# Side-chain requirements of a minibinder against a RidA family protein

How can a small protein grip a surface rich in carboxylates? Acidic side chains are costly to take out of water, so a binder must offer them polar partners while covering the nonpolar surface nearby. The helices and loops of this site, on a RidA family protein from Pseudomonadota, pose that problem to a 74-residue minibinder.

Target sequence: MIQRFEVGKRLSEMAVFNRTVYLSGQVAEDSSASIQVQTSQVLAAIDDLLAQAGSDKTRILHAQIFLRDLGDFAAMNQVWEEWLVEGHAPTRATVQAALADPKWKVEIVVVAAA

Starting binder: RVKFRPLERNRKGKLLEFFVFRKYDEDGNLRAYTVYVYEDKGEVYAKVYVYDKDKRIVEPGELTIDELIELINQ

Predicted structure:
């Protein structure tokens, strides 16, 4: 049975099936902010959603990171590495992509265990 | 001992600060803390995610700023 959370007209923010959590791509609420602030907002949203499913960031299996500008890679990683729990880094890929709003600097898609 | 209220999904607000720290709690257990400080409708509050030494989440919840300061200073 699929559980869906924060269901909107176009997407659900999270779905859970077969003990696996799928998040929609998370983007910052303040799109005018620096890469450090935008990354922090994305990670806060991920923590909030995972908690709704009874999961947490130590249970993330995979993270796909999209950066609008690869020049932001080091700054994004500084926030990401501070956020991680030691020994619980997920698998990860980081690539450049145009994002749906040109002010978004980062978008992160997460799959986690429930 | 600082008491955590349950996380309140509808109460987001503007993220002011993000930080992490580790410390031993009053019972001698090592805890790792991820802290988000928000401002919402004139109130400043924190969402705190707490992990034990085995990296399991144990006491996520919400604190007032005074409670957060107390937690940090214990």
């Amino acid at each position: 049975m699929i559980q869906r959370f924060e269901v909107g007209k176009r997407l659900s923010e999270m779905a859970v099936f077969n003990r696996t959590v799928y998040l929609s791509g998370q983007v910052a609420e303040d799109s005018s902010a620096s890469i450090q602030v935008q990354t922090s907002q994305v990670l806060a949203a991920i923590d909030d959603l995972l908690a709704q499913a009874g999961s947490d960031k130590t249970r993330i299996l995979h993270a796909q990171i999209f950066l609008r500008d690869l020049g932001d890679f080091a700054a994004m990683n500084q926030v990401w590495e501070e956020w991680l729990v030691e020994g619980h880094a997920p698998t990860r890929a980081t690539v450049q992509a145009a994002l749906a709003d040109p002010k978004w600097k980062v978008e992160i898609v997460v799959v986690a265990a429930a | 001992r600082v008491k955590f209220r349950p996380l309140e999904r509808n109460r987001k607000g503007k993220l002011l600060e993000f930080f992490v720290f580790r410390k031993y709690d009053e019972d001698g257990n090592l805890r790792a803390y991820t802290v988000y400080v928000y401002e919402d409708k004139g109130e400043v509050y924190a969402k705190v995610y707490v992990y034990d030494k085995d990296k399991r989440i144990v006491e996520p919840g919400e604190l007032t700023i005074d409670e957060l300061i107390e937690l940090i200073n214990q």

All structures and binding outcomes here come from computational prediction, not measurement. Each round mutates the baseline, the best binder so far, and only mutations that improve on it are carried forward.

## Round 1: V20Y

V20Y scores below the starting design. In the binder's first strand, valine rests against target E82, and tyrosine reaches target W83 as well. The added contact brings no benefit, perhaps because the ring is too bulky here.

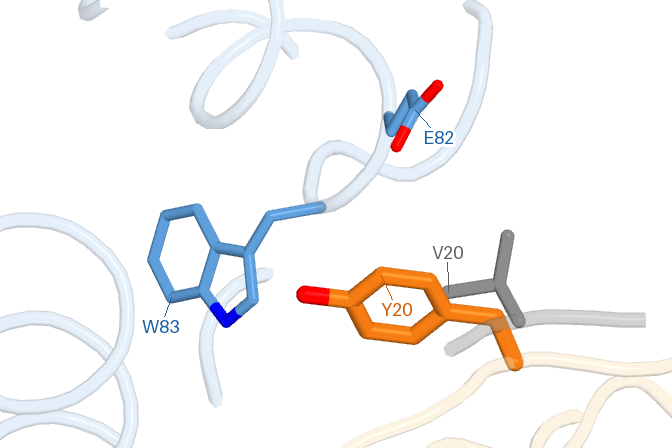
V20Y beside target E82 and W83, with the old side chain gray, the new one orange and target residues blue. Throughout, dashed lines are the polar contacts of just the one model drawn; the text goes by what most predictions agree on, which may be fewer bonds.

## Round 2: V20H

Predicted affinity falls with V20H. Histidine touches target E82 and W83 and hydrogen-bonds to the E82 backbone. Two different rings now trail valine, suggesting a preference for a compact side chain.

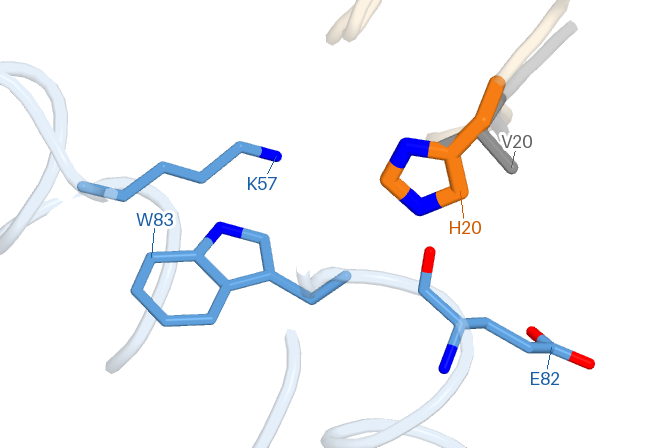
V20H with target K57, E82 and W83.

## Round 3: Y36K/K47Y

Y36K/K47Y scores far below the baseline. Binder Y36, in the second strand, lies against target L43, A44 and D47 and hydrogen-bonds to D47 and W83. Binder K47, in the third strand, forms a salt bridge with target D48. The variant cannot be placed reliably, and either substitution could be responsible.

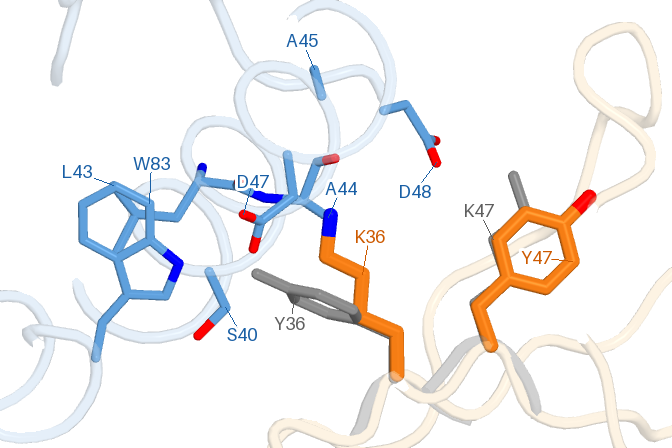
Y36K/K47Y laid onto the earlier pose, near target L43, A44, D47, D48 and W83.

## Round 4: F18Y/Y36N

Computed binding goes down sharply with F18Y/Y36N. Binder F18, in the first strand, ordinarily covers target S40, E82 and W83, but the variant has no dependable placement. Both this pair and the preceding one remove Y36, which implicates its ring without isolating it.

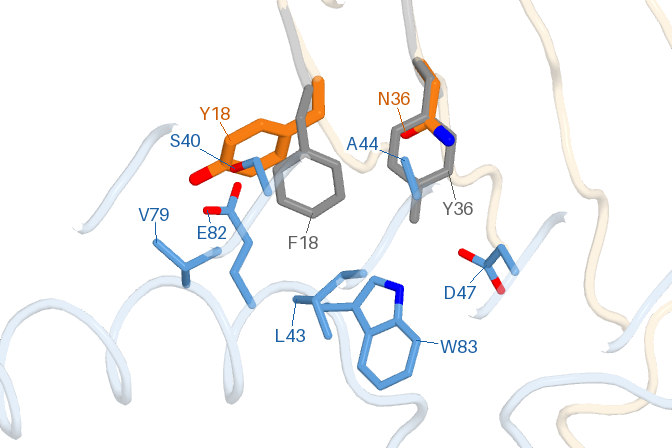
F18Y/Y36N laid onto the earlier pose, near target S40, D47, E82 and W83.

## Round 5: Y36F/I57V

With Y36F/I57V, predicted binding is reduced. The binder shifts: F36 meets target S40, Q41 and A44, while loop residue 57 moves from target D56 to D47. Phenylalanine lacks the hydroxyl for tyrosine's hydrogen bonds, which may help set the pose, although I57V could also contribute.

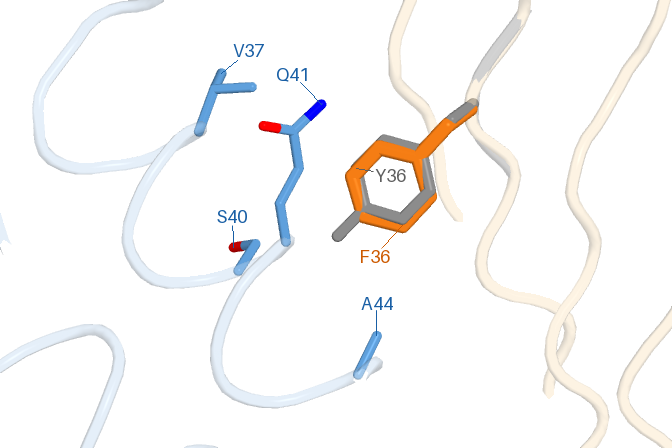
Y36F with target S40, Q41 and A44, the old binder laid onto the new pose.

## Round 6: L7Y

L7Y leaves predicted binding essentially unchanged. The loop leucine only grazes target A51, whereas tyrosine hydrogen-bonds to target D48, and binder F18 gains contact with target V79. The new bond may merely replace one with water. Leucine stays.

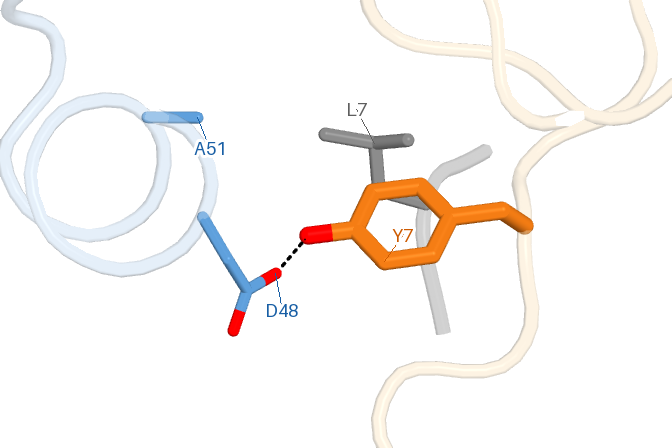
L7Y with target D48 and A51.

## Round 7: R9H/K55Y

R9H/K55Y scores about level with the baseline and is not kept. In the binder's loops, R9 touches target Q52, and histidine adds target A51 and hydrogen bonds to D48. Y55 preserves lysine's contacts with target V85 and H88, and its backbone bonds to T58. Elsewhere, binder Y49 bonds to the target D48 backbone and binder Y51 loses target V85. Gains and losses may cancel.

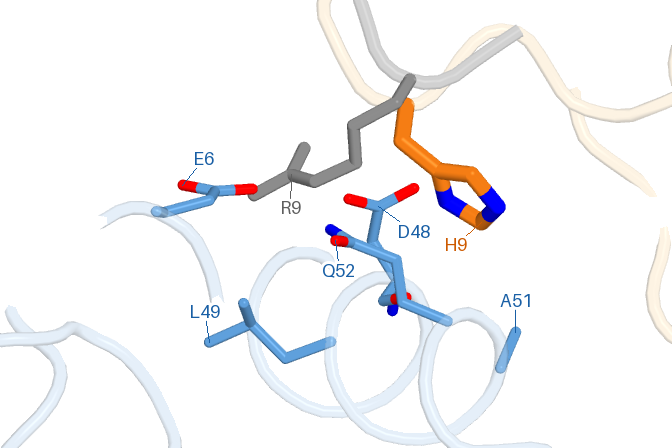
R9H with target D48, A51 and Q52.

## Round 8: Y49W

Predicted affinity rises with Y49W, which enters the baseline. This third-strand tyrosine lies against target D47, and tryptophan spans both D47 and D48, plausibly covering the helix more fully. Binder R11 also gains a salt bridge with target E6 and binder F18 reaches target V79, while binder R9 leaves target Q52.

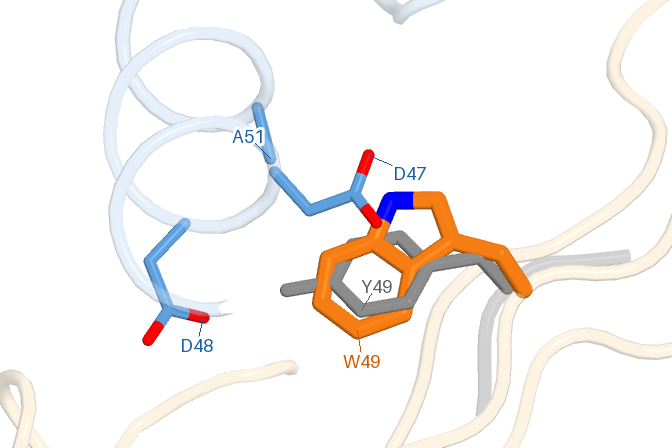
Y49W with target D47, D48 and A51.

## Round 9: K55N

K55N scores below the new baseline. Lysine lies along target V85, E86 and H88, pairing with the E86 carboxylate. Asparagine keeps V85 and bonds to the E86 backbone, but gives up H88 and the salt bridge. Binder F18 also loses target V79. Either reach or charge could explain the decline.

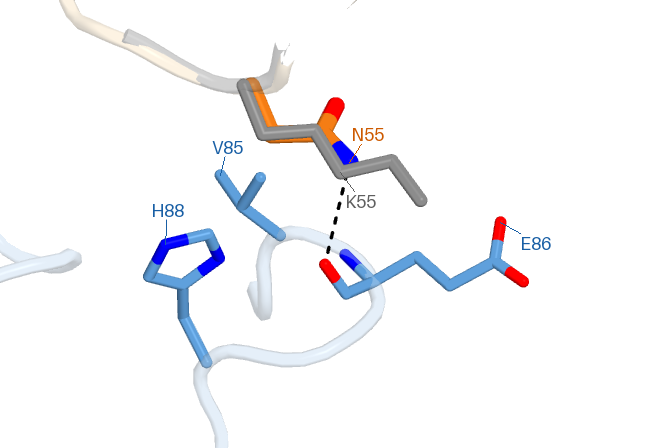
K55N with target V85, E86 and H88.

## Round 10: F19Y/Y51F

Computed binding goes up with F19Y/Y51F, and both mutations are kept. First-strand residue 19 only brushes target E82 in either form. In the third strand, F51 retains tyrosine's contacts with target K57, T58 and V85 and adds D56. That makes it the likelier contributor, though neither mutation is tested alone. Binder K55 loses its salt bridge with target E86, so that pairing appears dispensable.

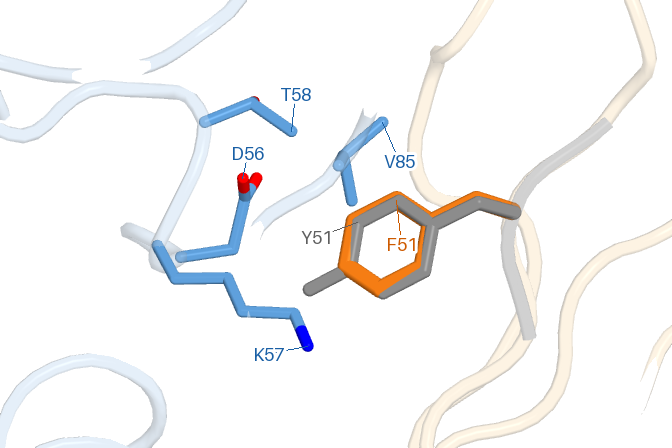
Y51F with target D56, K57, T58 and V85.

## Round 11: G13A

G13A improves predicted binding and joins the baseline. The loop glycine skims target E29, and alanine makes no lasting target contact. Binder R9, however, gains a salt bridge with target E6 and contact with D48. Alanine restricts the backbone more than glycine and may thereby position the loop.

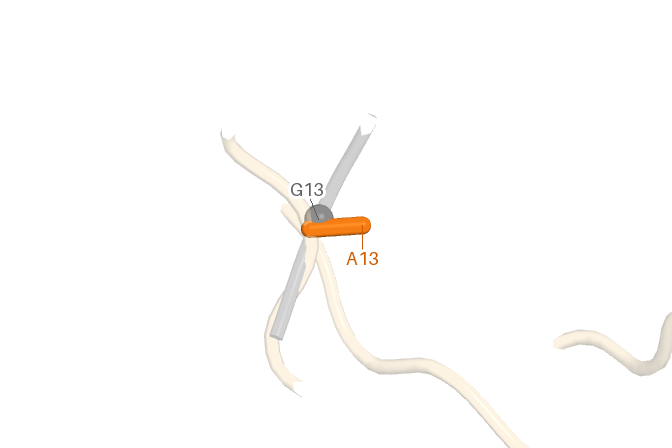
G13A, with no target residue close enough to be drawn.

## Round 12: R9H/F18H

Predicted affinity falls steeply with R9H/F18H. H9 hydrogen-bonds to target D48 but forfeits the E6 salt bridge, and binder R11 loses its bridges to target E13 and E29. H18 bonds to target S40 and still touches W83, but loses V79 and E82. Charge pairing and nonpolar coverage suffer together, so their effects cannot be separated.

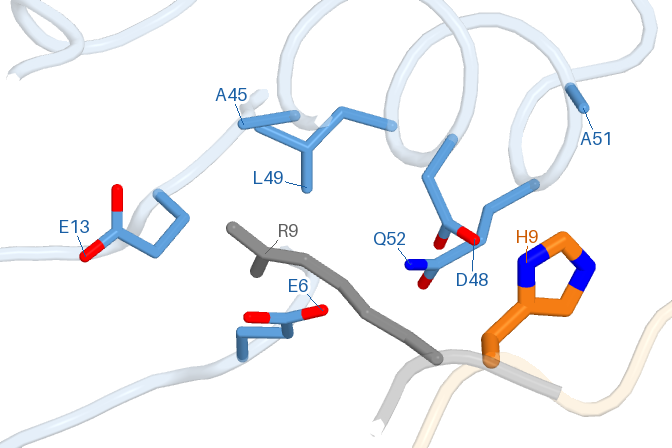
R9H with target E6, E13, D48, A51 and Q52.

## Round 13: K47R

K47R scores far below the baseline. Arginine preserves the salt bridge with target D48, yet binder R9 loses target E6 and D48, while binder R11 picks up target E6 and L49. The larger guanidinium group may disturb the arrangement of charges around D48.

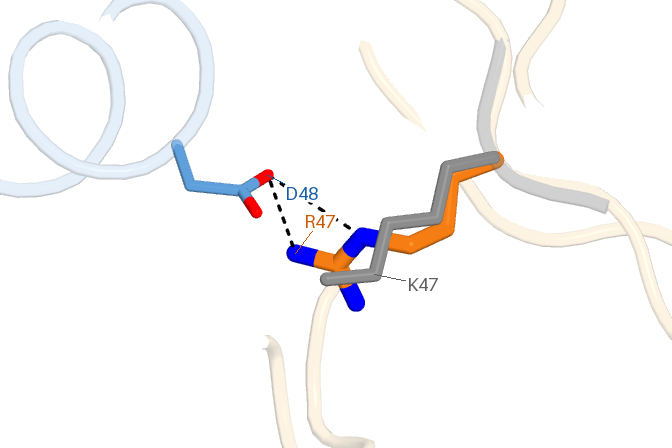
K47R with target D48.

## Round 14: R9N

R9N greatly reduces predicted binding. Arginine lies against target E6, D48 and L49 and pairs with E6, whereas the short, neutral asparagine finds no stable partner. Binder R11 also loses its bridges to target E13 and E29, suggesting that the two arginines act together.

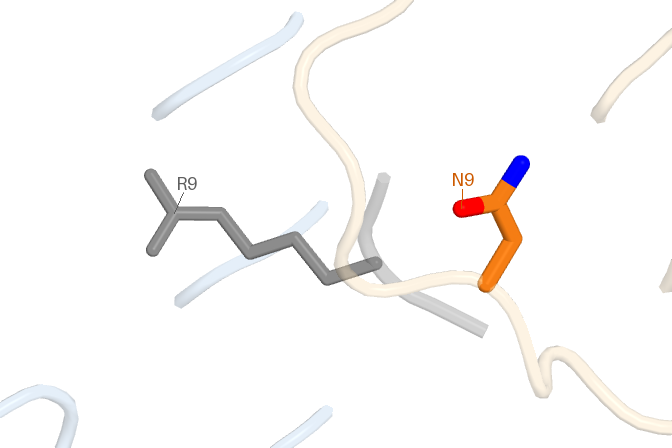
R9N, the old binder laid onto the new pose, with no target residue close enough to be drawn.

## Round 15: W49F/F51Y

Computed binding goes down markedly with W49F/F51Y. F49 holds target D47 but no longer covers D48, against which binder K47 now rests. Y51 touches the same target residues as phenylalanine. The smaller ring at 49 and the restored hydroxyl at 51 are both plausible causes.

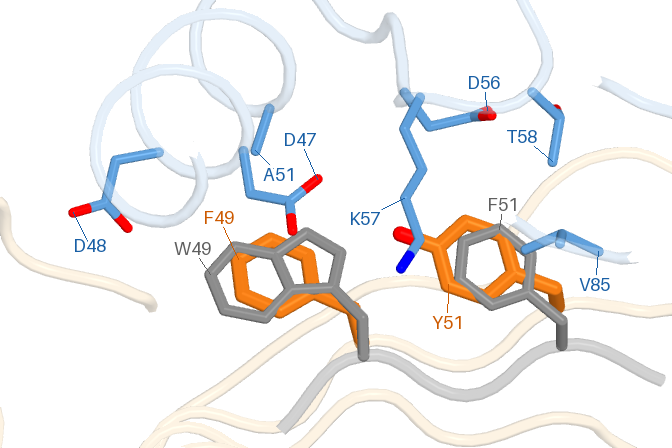
W49F/F51Y with target D47, D48, D56, K57, T58 and V85.

## Round 16: V20Y

On the current baseline, V20Y causes a large fall in predicted affinity. Tyrosine keeps target E82, adds W83 and hydrogen-bonds to S40, but binder F18 loses target V79, E82 and W83. The two rings appear to compete for one patch.

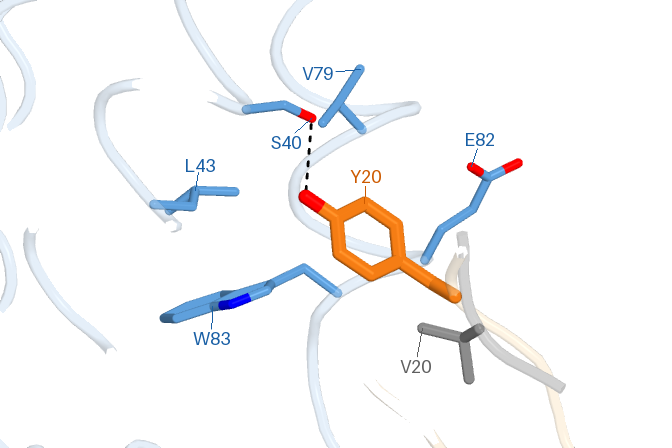
V20Y with target S40, V79, E82 and W83.

## Round 17: R11N

Predicted binding is strongly reduced by R11N. The loop arginine forms salt bridges with target E13 and E29, while asparagine scarcely reaches E29. These glutamates probably call for a long, positively charged partner.

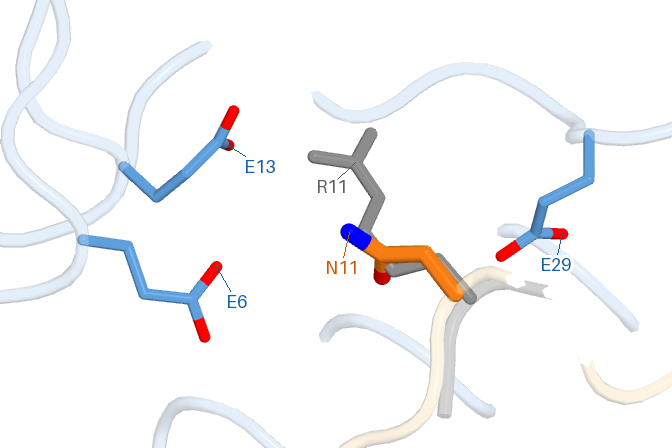
R11N with target E6, E13 and E29.

## Round 18: R9K

R9K scores below the baseline. Lysine retains the charge but none of arginine's steady contacts with target E6, D48 and L49, and binder R11 loses its bridge to target E29. The penalty is milder than with asparagine, suggesting that both charge and guanidinium geometry matter.

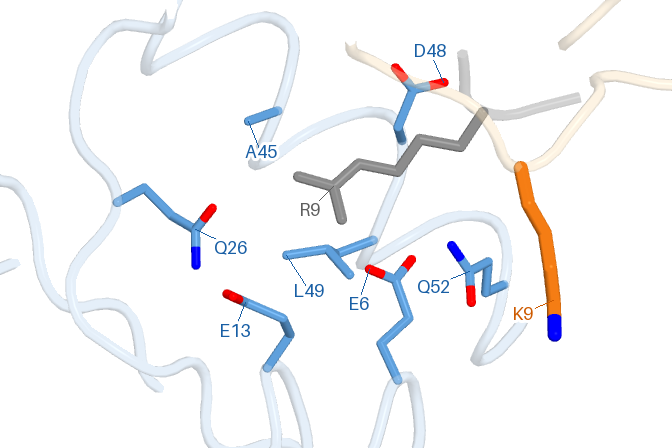
R9K with target E6, E13, D48 and L49.

## Round 19: K47R/I57L

With K47R/I57L, computed binding goes down. Residue 47 still pairs with target D48, and residue 57 still touches target D56. As with K47R alone, binder R9 loses target E6 and D48, but here binder R11 forms salt bridges with both. Leucine may soften the penalty, although its own contact does not explain how.

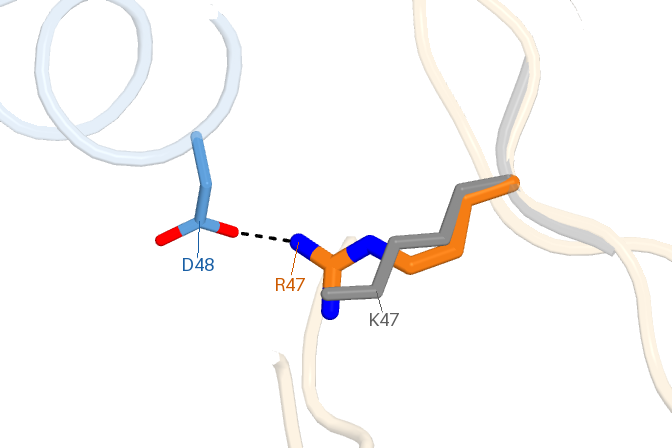
K47R beside target D48.

## The resulting design

The best design is the baseline from round 11, G13A/F19Y/Y49W/Y51F. It scores far above the start, and its interface is predicted with confidence.

Final binder: RVKFRPLERNRKAKLLEFYVFRKYDEDGNLRAYTVYVYEDKGEVYAKVWVFDKDKRIVEPGELTIDELIELINQ

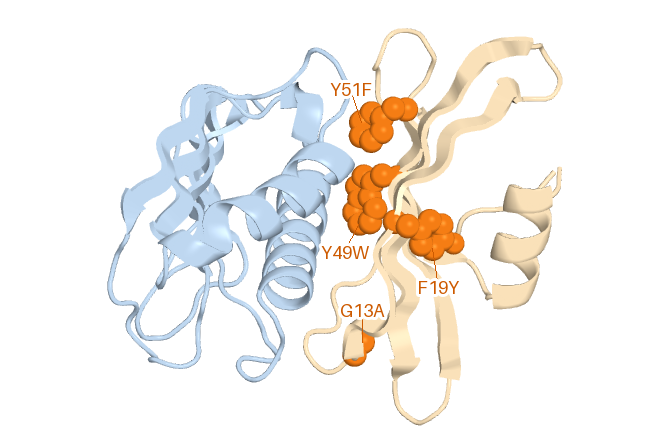
The final complex, with the target pale blue, the binder pale orange and the side chains of G13A/F19Y/Y49W/Y51F as orange spheres.

## What this target wants

The predictions favor aromatic side chains on the binder's strands. F18 covers target S40, V79, E82 and W83, and Y36 hydrogen-bonds to target D47, W83 and the L43 backbone. The broad W49 ring spans target D47 and D48, and F51 meets target D56, K57, T58 and V85.

Around these rings, the models prefer particular cations: arginine at 9 for target E6, arginine at 11 for target E13 and E29, and lysine at 47 for target D48. They also favor a long lysine at 55 along target V85, E86 and H88, and alanine at 13, possibly as a loop support.

The predictions argue against rings at binder position 20, short neutral residues at 9, 11 or 55, and probably any replacement of Y36. Even exchanging lysine and arginine at 9 or 47 lowers predicted affinity, and an added contact seems worth little when it costs a neighbor its own.